Side-chain changes in a minibinder against a nuclear transport factor 2 family protein

The target was a nuclear transport factor 2 family protein from an uncultured Pseudoteredinibacter species, and the sequence used may be one domain of it. Its site was formed mostly by helices and neighbouring loops, with aromatic and aliphatic side chains lying among charged ones. The binder had 65 residues. All structures and effects described here came from computed models of the interface, and none was measured in an experiment.

Target sequence: MSYLDTVQALIEDWKRKDLDAVANYVTDDLVYFYAAGQAPINGKKAFRAFLETIKEHQQQPAWRIKRSAESVNTLFVEGVDDYVNPAGHHIQTPYVGIYEFRDGKISAWRDYFDFELLKKMETGEAPNEHYQALVKA

Starting binder: MKDLADNYYDIALEIAIIPDPKASPEDKEEAKKKAYERIKEFAKENPPYKKVYESLLKLLKELMQ

Modelled complex:
């Protein structure tokens, strides 16, 4: 499977809320930066616990990849994180994801996005007007 | 002012520390206490999240073993 195929399969398993399947795409020693400026999440068990926490928050996930590129053991992705929170607010966040692979599994994962604009959408504010072209599938 | 999004992802980060093999025993104990307090505060301020709050407490209890 290509790196893109692996991340696409991971996305589909996340949409089904199969967290055991999602955790199986990463190494035991994964380093996951869920947001720049935050301390990383270390290890598969910590990653699994983090996913368990956000599973209930991120409802009706429509997470998708728009485009990608590869270099050696690394996949670079432009995509959209897309869900509804328990308050009924629709969040659509354009992002860049970087996935480093070892032995066919993700060993490092970094997500880059505007966390302040995400927070605004979480409170019910309309998406930033300049996001329109970035969040179209 | 930023209670909804900040508090929820802070909870997710605190919970992730508990099984993190690089976290010290002291960090894990602090994370357990912070997670519990943040879950309670979040539930008071965000009534639509009642079911989510109950799930988070169950998860925290499982991780505290």
């Amino acid at each position: 499977m290509s790196y893109l195929d692996t991340v696409q399969a991971l996305i589909e398993d996340w949409k089904r809320k199969d967290l055991d399947a999602v955790a199986n795409y990463v190494t035991d020693d994964l380093v996951y930066f869920y947001a720049a400026g935050q301390a990383p999440i270390n290890g598969k068990k910590a990653f699994r616990a983090f996913l368990e926490t956000i599973k209930e928050h991120q409802q009706q996930p429509a997470w998708r990849i728009k485009r990608s590129a590869e270099s050696v053991n690394t996949l670079f992705v432009e995509g959209v994180d897309d869900y509804v929170n328990p308050a009924g607010h629709h969040i659509q966040t354009p992002y860049v994801g970087i996935y480093e692979f070892r032995d066919g599994k993700i060993s490092a994962w970094r997500d880059y996005f505007d966390f302040e604009l995400l927070k605004k959408m979480e409170t019910g504010e309309a998406p930033n007007e300049h996001y329109q072209a970035l969040v179209k599938a | 002012m930023k209670d909804l999004a900040d508090n929820y992802y802070d909870i997710a980060l605190e919970i992730a520390i508990i099984p993190d093999p690089k976290a010290s025993p002291e960090d894990k104990e602090e994370a357990k206490k912070k997670a519990y307090e943040r879950i309670k505060e979040f539930a008071k301020e965000n009534p639509p999240y009642k079911k989510v709050y109950e799930s988070l407490l169950k998860l925290l209890k499982e991780l505290m073993q």

In the starting model, the binder's first helix ran from target K119 and E122, past H57, T53 and Y34, to F50 and I41. The following loop met target N42, K45 and A46. A later loop lay against target P86 and A87, and the third helix against target E52, T53 and E56. Each mutant was compared with the reference, meaning the best design up to that point, initially the starting binder. All changes were in the binder.

The mutant with Y8Q and D20L scored far below the reference. In the first helix, Y8 had rested on target T53 and H57 and hydrogen-bonded to the T53 backbone, while D20 in the loop had hydrogen-bonded to target N42. Glutamine has no ring, and leucine's side chain cannot form hydrogen bonds. Either loss could have mattered, but the mutant could not be placed reliably on the target.

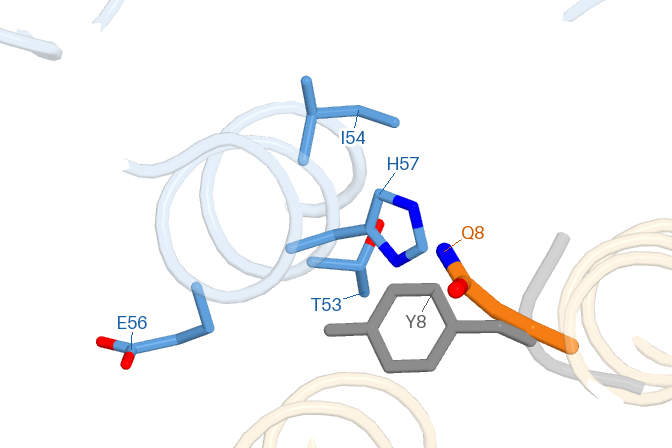
Y8Q beside target T53, I54, E56 and H57, with the old side chain gray, the new one orange and the target's residues blue. The close-ups each come from a single predicted structure, whose polar contacts are dashed; the discussion ignores those that don't recur across predictions.

Combining Y9I with I15R was predicted to be severely damaging. Y9 had lain among target Y34, I54, H57 and F115, hydrogen-bonding to Q58 and Y83, whereas I15 only grazed target A49 and T53. No dependable arrangement emerged for the mutant. Isoleucine probably could not fill the tyrosine's aromatic niche, although the new charge at position 15 may also have contributed.

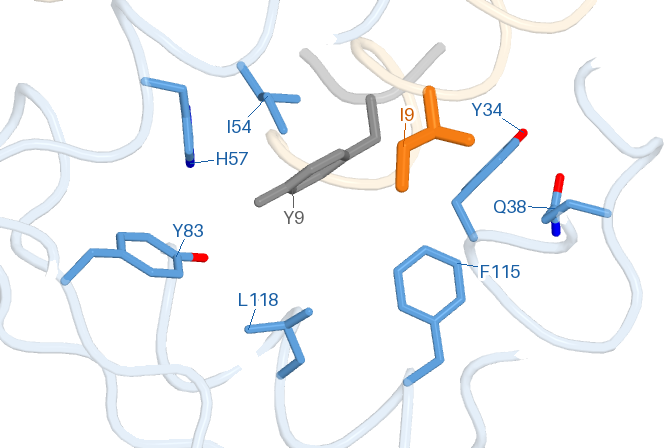
Y9I with target Y34, Q38, I54, H57, Y83, F115 and L118.

With I15L and L63F, computed binding went down sharply. Both new side chains made closer contact than their predecessors, L15 with target T53 and F63, in the third helix, with target A49. However, binder A12 lost its packing on target T53, and binder A16 on target F50. Gains at the edge may have lifted the first helix off more valuable surface.

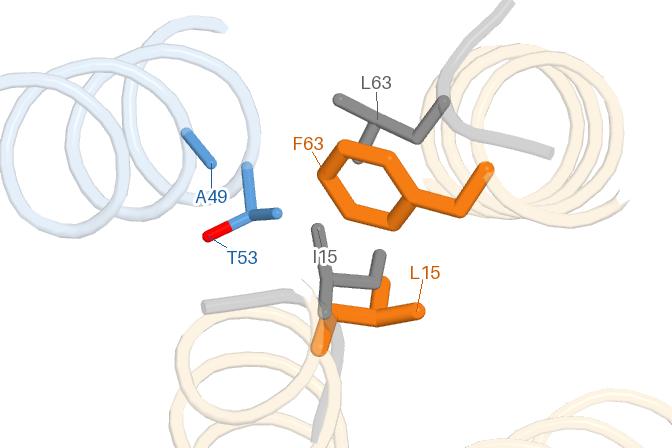
I15L and L63F near target A49 and T53.

Y8T, I15S and L56H together made the modelled interaction weaker. T8 hydrogen-bonded to target H57 but gave up the tyrosine's contacts with T53. S15 remained marginal, H56 touched target T53 as leucine had, and binder A16 again came away from target F50. Reduced nonpolar packing was a plausible cause, though it could not be assigned to one change.

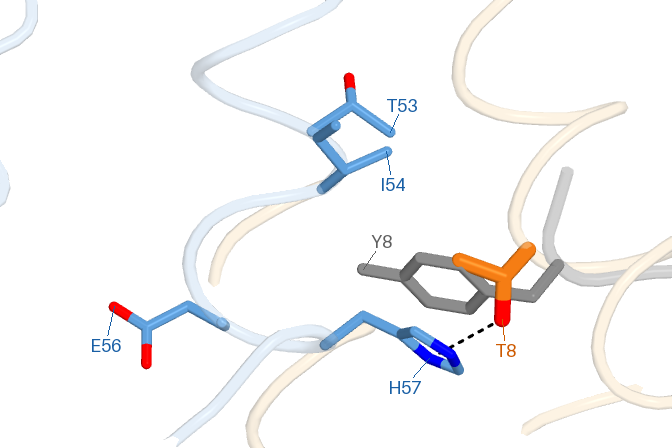
Y8T alongside target T53, I54, E56 and H57.

Next, I11L with P19D scored far below the reference. I11 had only brushed target T53, while P19 had sat against target K45 and A46. The mutant's position on the target was too uncertain to interpret. Aspartate might seem a good partner for a lysine, but it removed proline's nonpolar ring and backbone constraint, which may have shaped the loop.

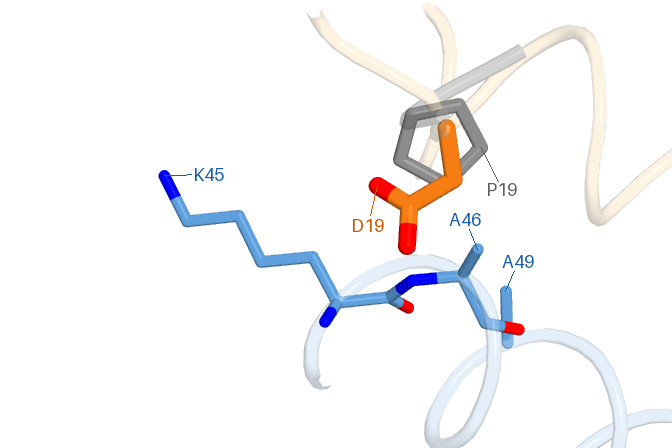
P19D, laid onto the earlier design's pose, with target K45, A46 and A49.

The pairing of A16V and P48A was predicted to be advantageous, and this mutant became the reference. V16 kept alanine's partners, target I41 and F50, and presumably filled that hydrophobic space more completely. A48 lost proline's contact with target A87, which binder Y49 took up. Binder I15 settled onto target T53, and binder K51 formed a salt bridge with target E56. Binder Y9 lost its contact with target I54 and its hydrogen bonds to Q58 and Y83, so those appeared dispensable. Neither change was tested alone.

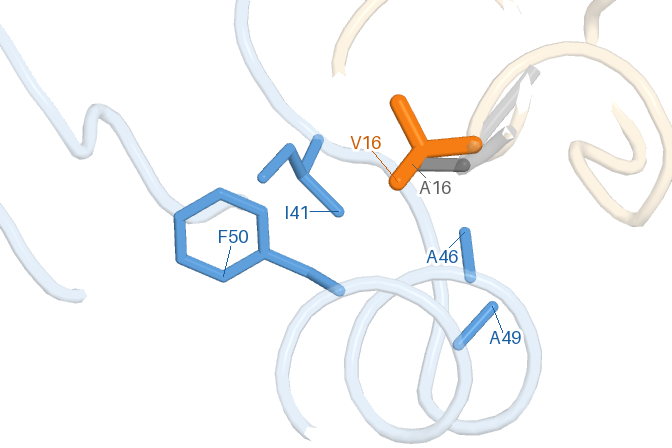
A16V facing target I41, A46, A49 and F50.

Computed binding went down with D3E and Y49S. Position 3, near the binder's N-terminus, went from a faint contact with target K119 to no lasting contact. The Y49 ring had covered target H57, P86 and A87, whereas serine hardly reached P86. Uncovering that patch was the likelier cause.

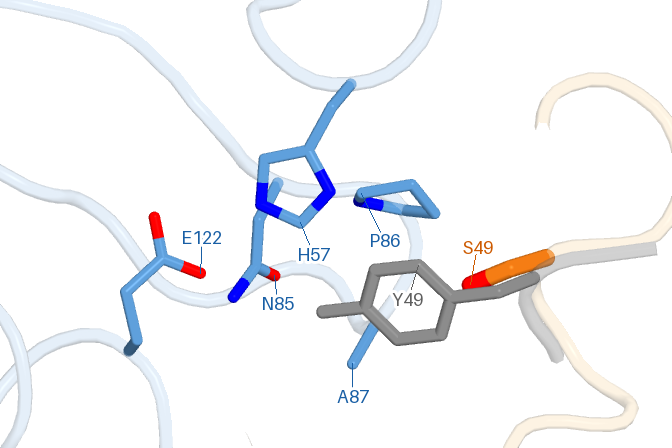
Y49S with target H57, N85, P86, A87 and E122.

For I15V with D20P, the modelled interaction became much weaker. I15 had packed against target T53, and D20 had hydrogen-bonded to target N42. Valine has a shorter reach, and proline offers neither a polar side chain nor a backbone NH. These were possible explanations only, since the mutant yielded no trustworthy complex.

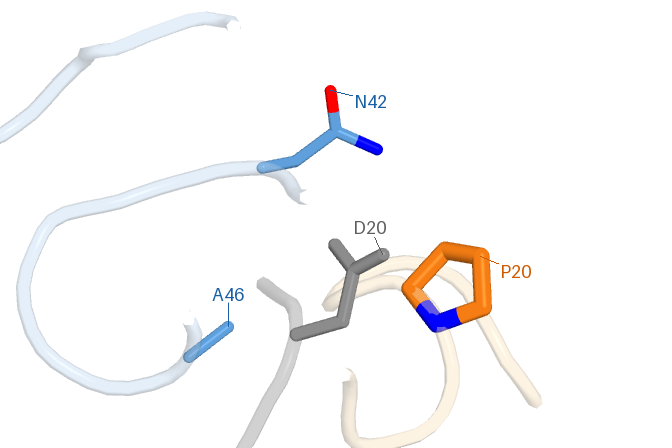
D20P, laid onto the earlier design's pose, near target N42 and A46.

A mutant carrying A12T, P19W and D20Q scored far below the reference. T12 retained target F50 and T53, W19 extended proline's contacts to target A49, and Q20 hydrogen-bonded to the backbone of target P40 and N42. Binder P21 replaced K22 against target N42, and the bridge from binder K51 to target E56 disappeared. The loop seemed to have been rearranged, but the contacts did not clearly explain so large a drop.

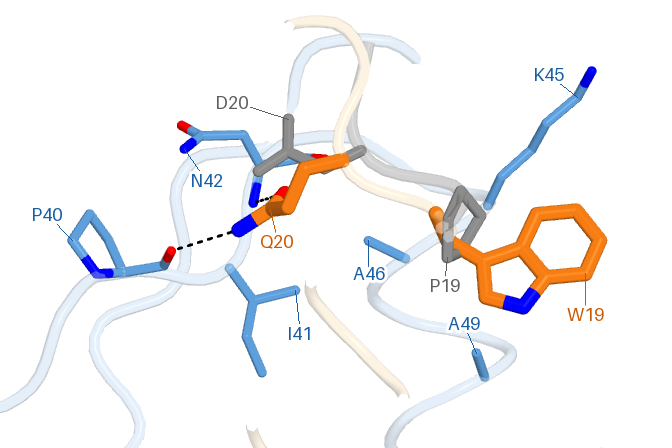
P19W and D20Q with target P40, I41, N42, K45, A46 and A49.

D6R with V16I was predicted to be highly damaging. D6, in the first helix, had formed a salt bridge with target K119. Arginine reversed the charge and made no stable contact. I16 still touched target I41 and F50, and binder L59 gained target A49. The lost charge pair was the more evident explanation, although crowding by isoleucine could not be excluded.

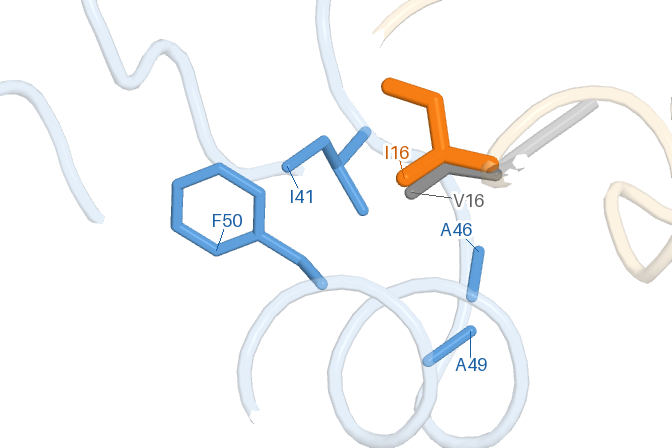
V16I facing target I41, A46, A49 and F50.

Y8R and K51P were predicted to be tolerated, scoring about level with the reference, which stayed in place. R8 lost tyrosine's packing on target I54 and its backbone hydrogen bonds to T53 and I54, but it stayed on H57, hydrogen-bonded to it and formed a salt bridge with target E122. P51, in the third helix, gave up lysine's bridge to target E56. The new polar contacts may have offset the losses.

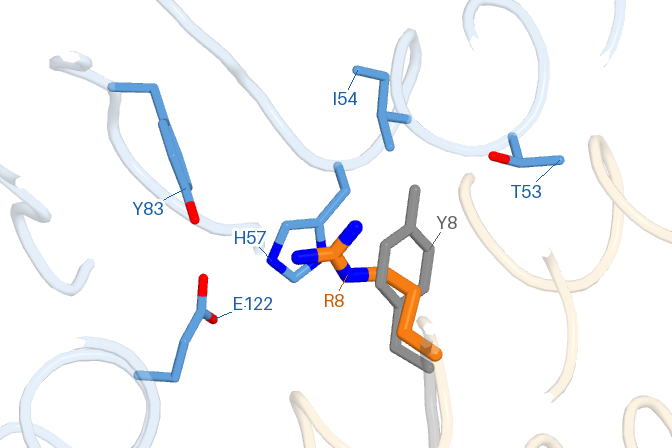
Y8R among target T53, I54, H57, Y83 and E122.

Computed binding fell steeply with D20K and Y49L, and no reliable placement was found. Lysine reversed the charge of the residue that had bonded to target N42, in a loop lying near target K45. Leucine replaced the flat ring that had covered target H57, P86 and A87. Both positions had been altered in earlier low-scoring mutants, so either could have been responsible.

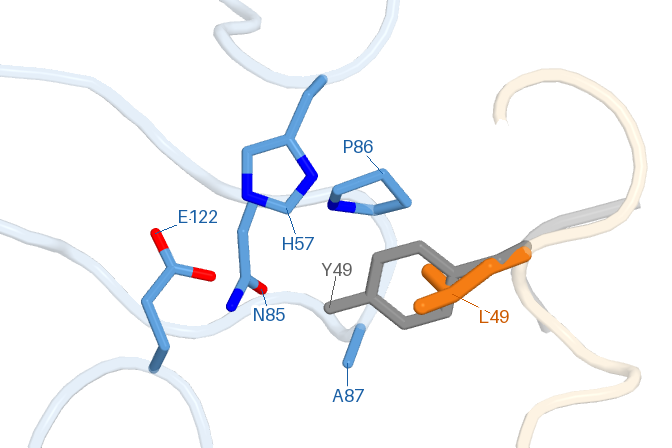
Y49L with target H57, N85, P86, A87 and E122.

P19W with L56S left the modelled interaction much weaker. Tryptophan again added target A49 to K45 and A46, again with binder P21 moving onto target N42 and the K51 salt bridge vanishing. S56 lost leucine's contact with target T53. The repeated pattern suggested that tryptophan disturbed the fit, though the shortened side chain at 56 may have shared the blame.

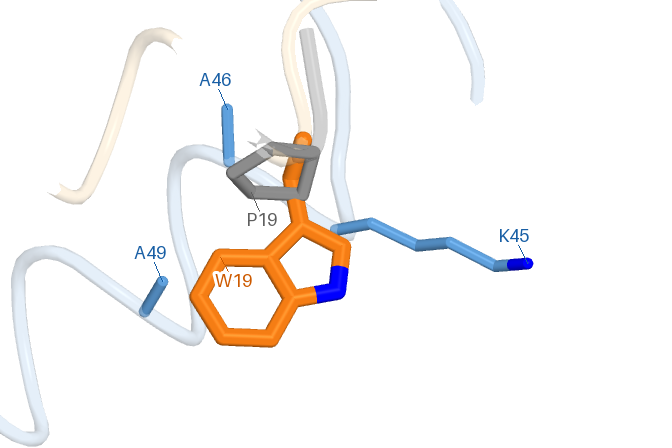
P19W against target K45, A46 and A49.

The combination of L4N, D6H and A12Y scored far below the reference. N4 lost leucine's slight contact with target N85 and E122, and H6 lost the bridge to target K119. Y12 touched target F50 but no longer T53, and the binder shifted. Binder Y9 and L13 found new contacts, but A5, I15 and V16 came off target K119, T53 and F50, respectively. A rigid ring at position 12 may have wedged the helix away just as its charge pair was removed.

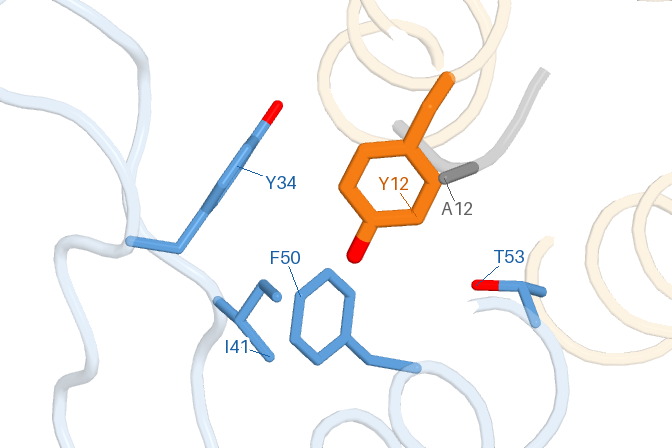
A12Y with target Y34, I41, F50 and T53.

With A12M and E62R, computed binding went up, and both changes were carried into a new reference. M12 kept target F50 and T53 and also reached Y34. Unlike branched threonine or rigid tyrosine, methionine can bend, which probably let it fit between these residues. In the third helix, E62 had made no lasting contact, whereas R62 formed a salt bridge with target E52. Either change, or both, could have supplied the gain.

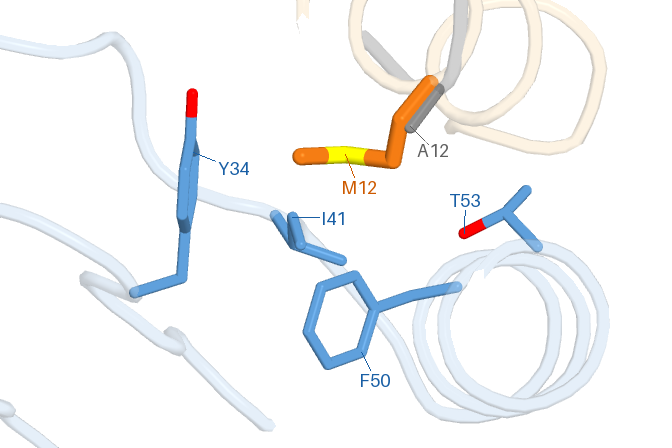
A12M with target Y34, I41, F50 and T53.

The mutant with D3S, A5L and Y8F scored above the reference and replaced it. L5 kept alanine's contacts with target K119 and E122 and added the hydrophobic F115 and L118. F8 stayed on target T53, I54 and H57 without tyrosine's hydrogen bond to the T53 backbone. S3 traded packing on target T123 for a light touch on K119, and binder Y49 lost a hydrogen bond to target N85. Leucine's added nonpolar contact was the most plausible benefit, though it was not isolated.

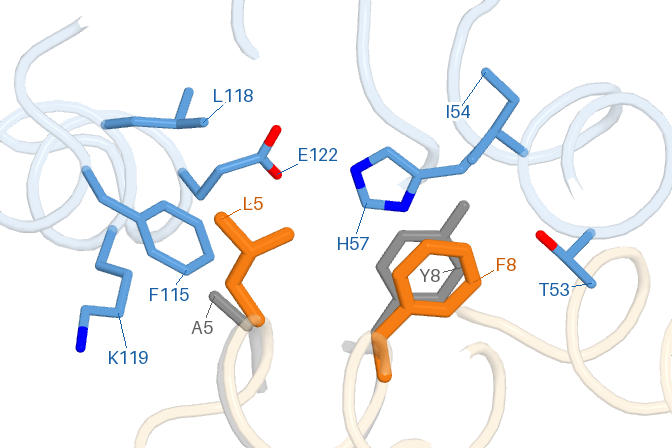
A5L and Y8F with target T53, I54, H57, F115, L118, K119 and E122.

This design was the best overall. It carried D3S, A5L, Y8F, A12M, A16V, P48A and E62R, scored far above the starting binder and had a confidently predicted interface.

Final binder: MKSLLDNFYDIMLEIVIIPDPKASPEDKEEAKKKAYERIKEFAKENPAYKKVYESLLKLLKRLMQ

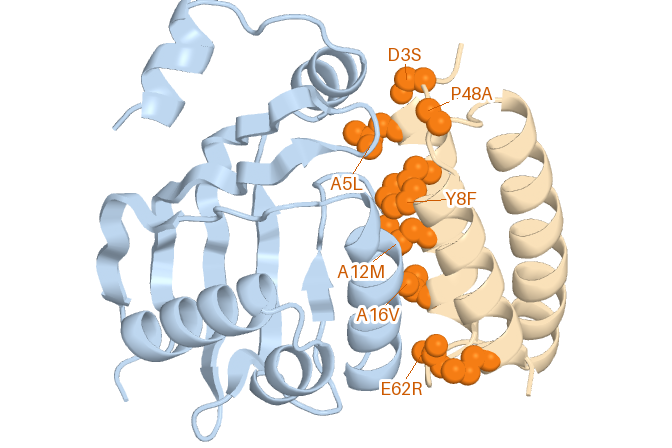
The whole final complex, with the target pale blue, the binder pale orange and side chains that differ from the start as orange spheres.

The predictions favored a first helix with a continuous, well-fitted nonpolar face. That meant leucine at binder position 5 against target F115 and L118, tyrosine at 9 and leucine at 13 against Y34, flexible methionine at 12 between Y34, F50 and T53, and compact valine at 16 on I41 and F50. Position 8 suited an aromatic ring over target I54 and H57, with no apparent need for the hydroxyl, and long-reaching arginine was tolerated.

Around that core, the models favored binder D6 paired with target K119 and binder R62 with target E52, although like-charged target R48 lay close to R62. They also favored keeping binder P19 on target K45 and A46, D20 bonded to target N42, Y49 over target P86 and A87, and I15 and L56 on target T53. Because changes always came in groups, these preferences remained inferences. The predictions argued against losing aspartate at 6 or 20, removing the ring at 9 or 49, replacing I15 or P19, putting a bulky aromatic at 12, and adding edge contacts at the expense of packing on target F50 and T53.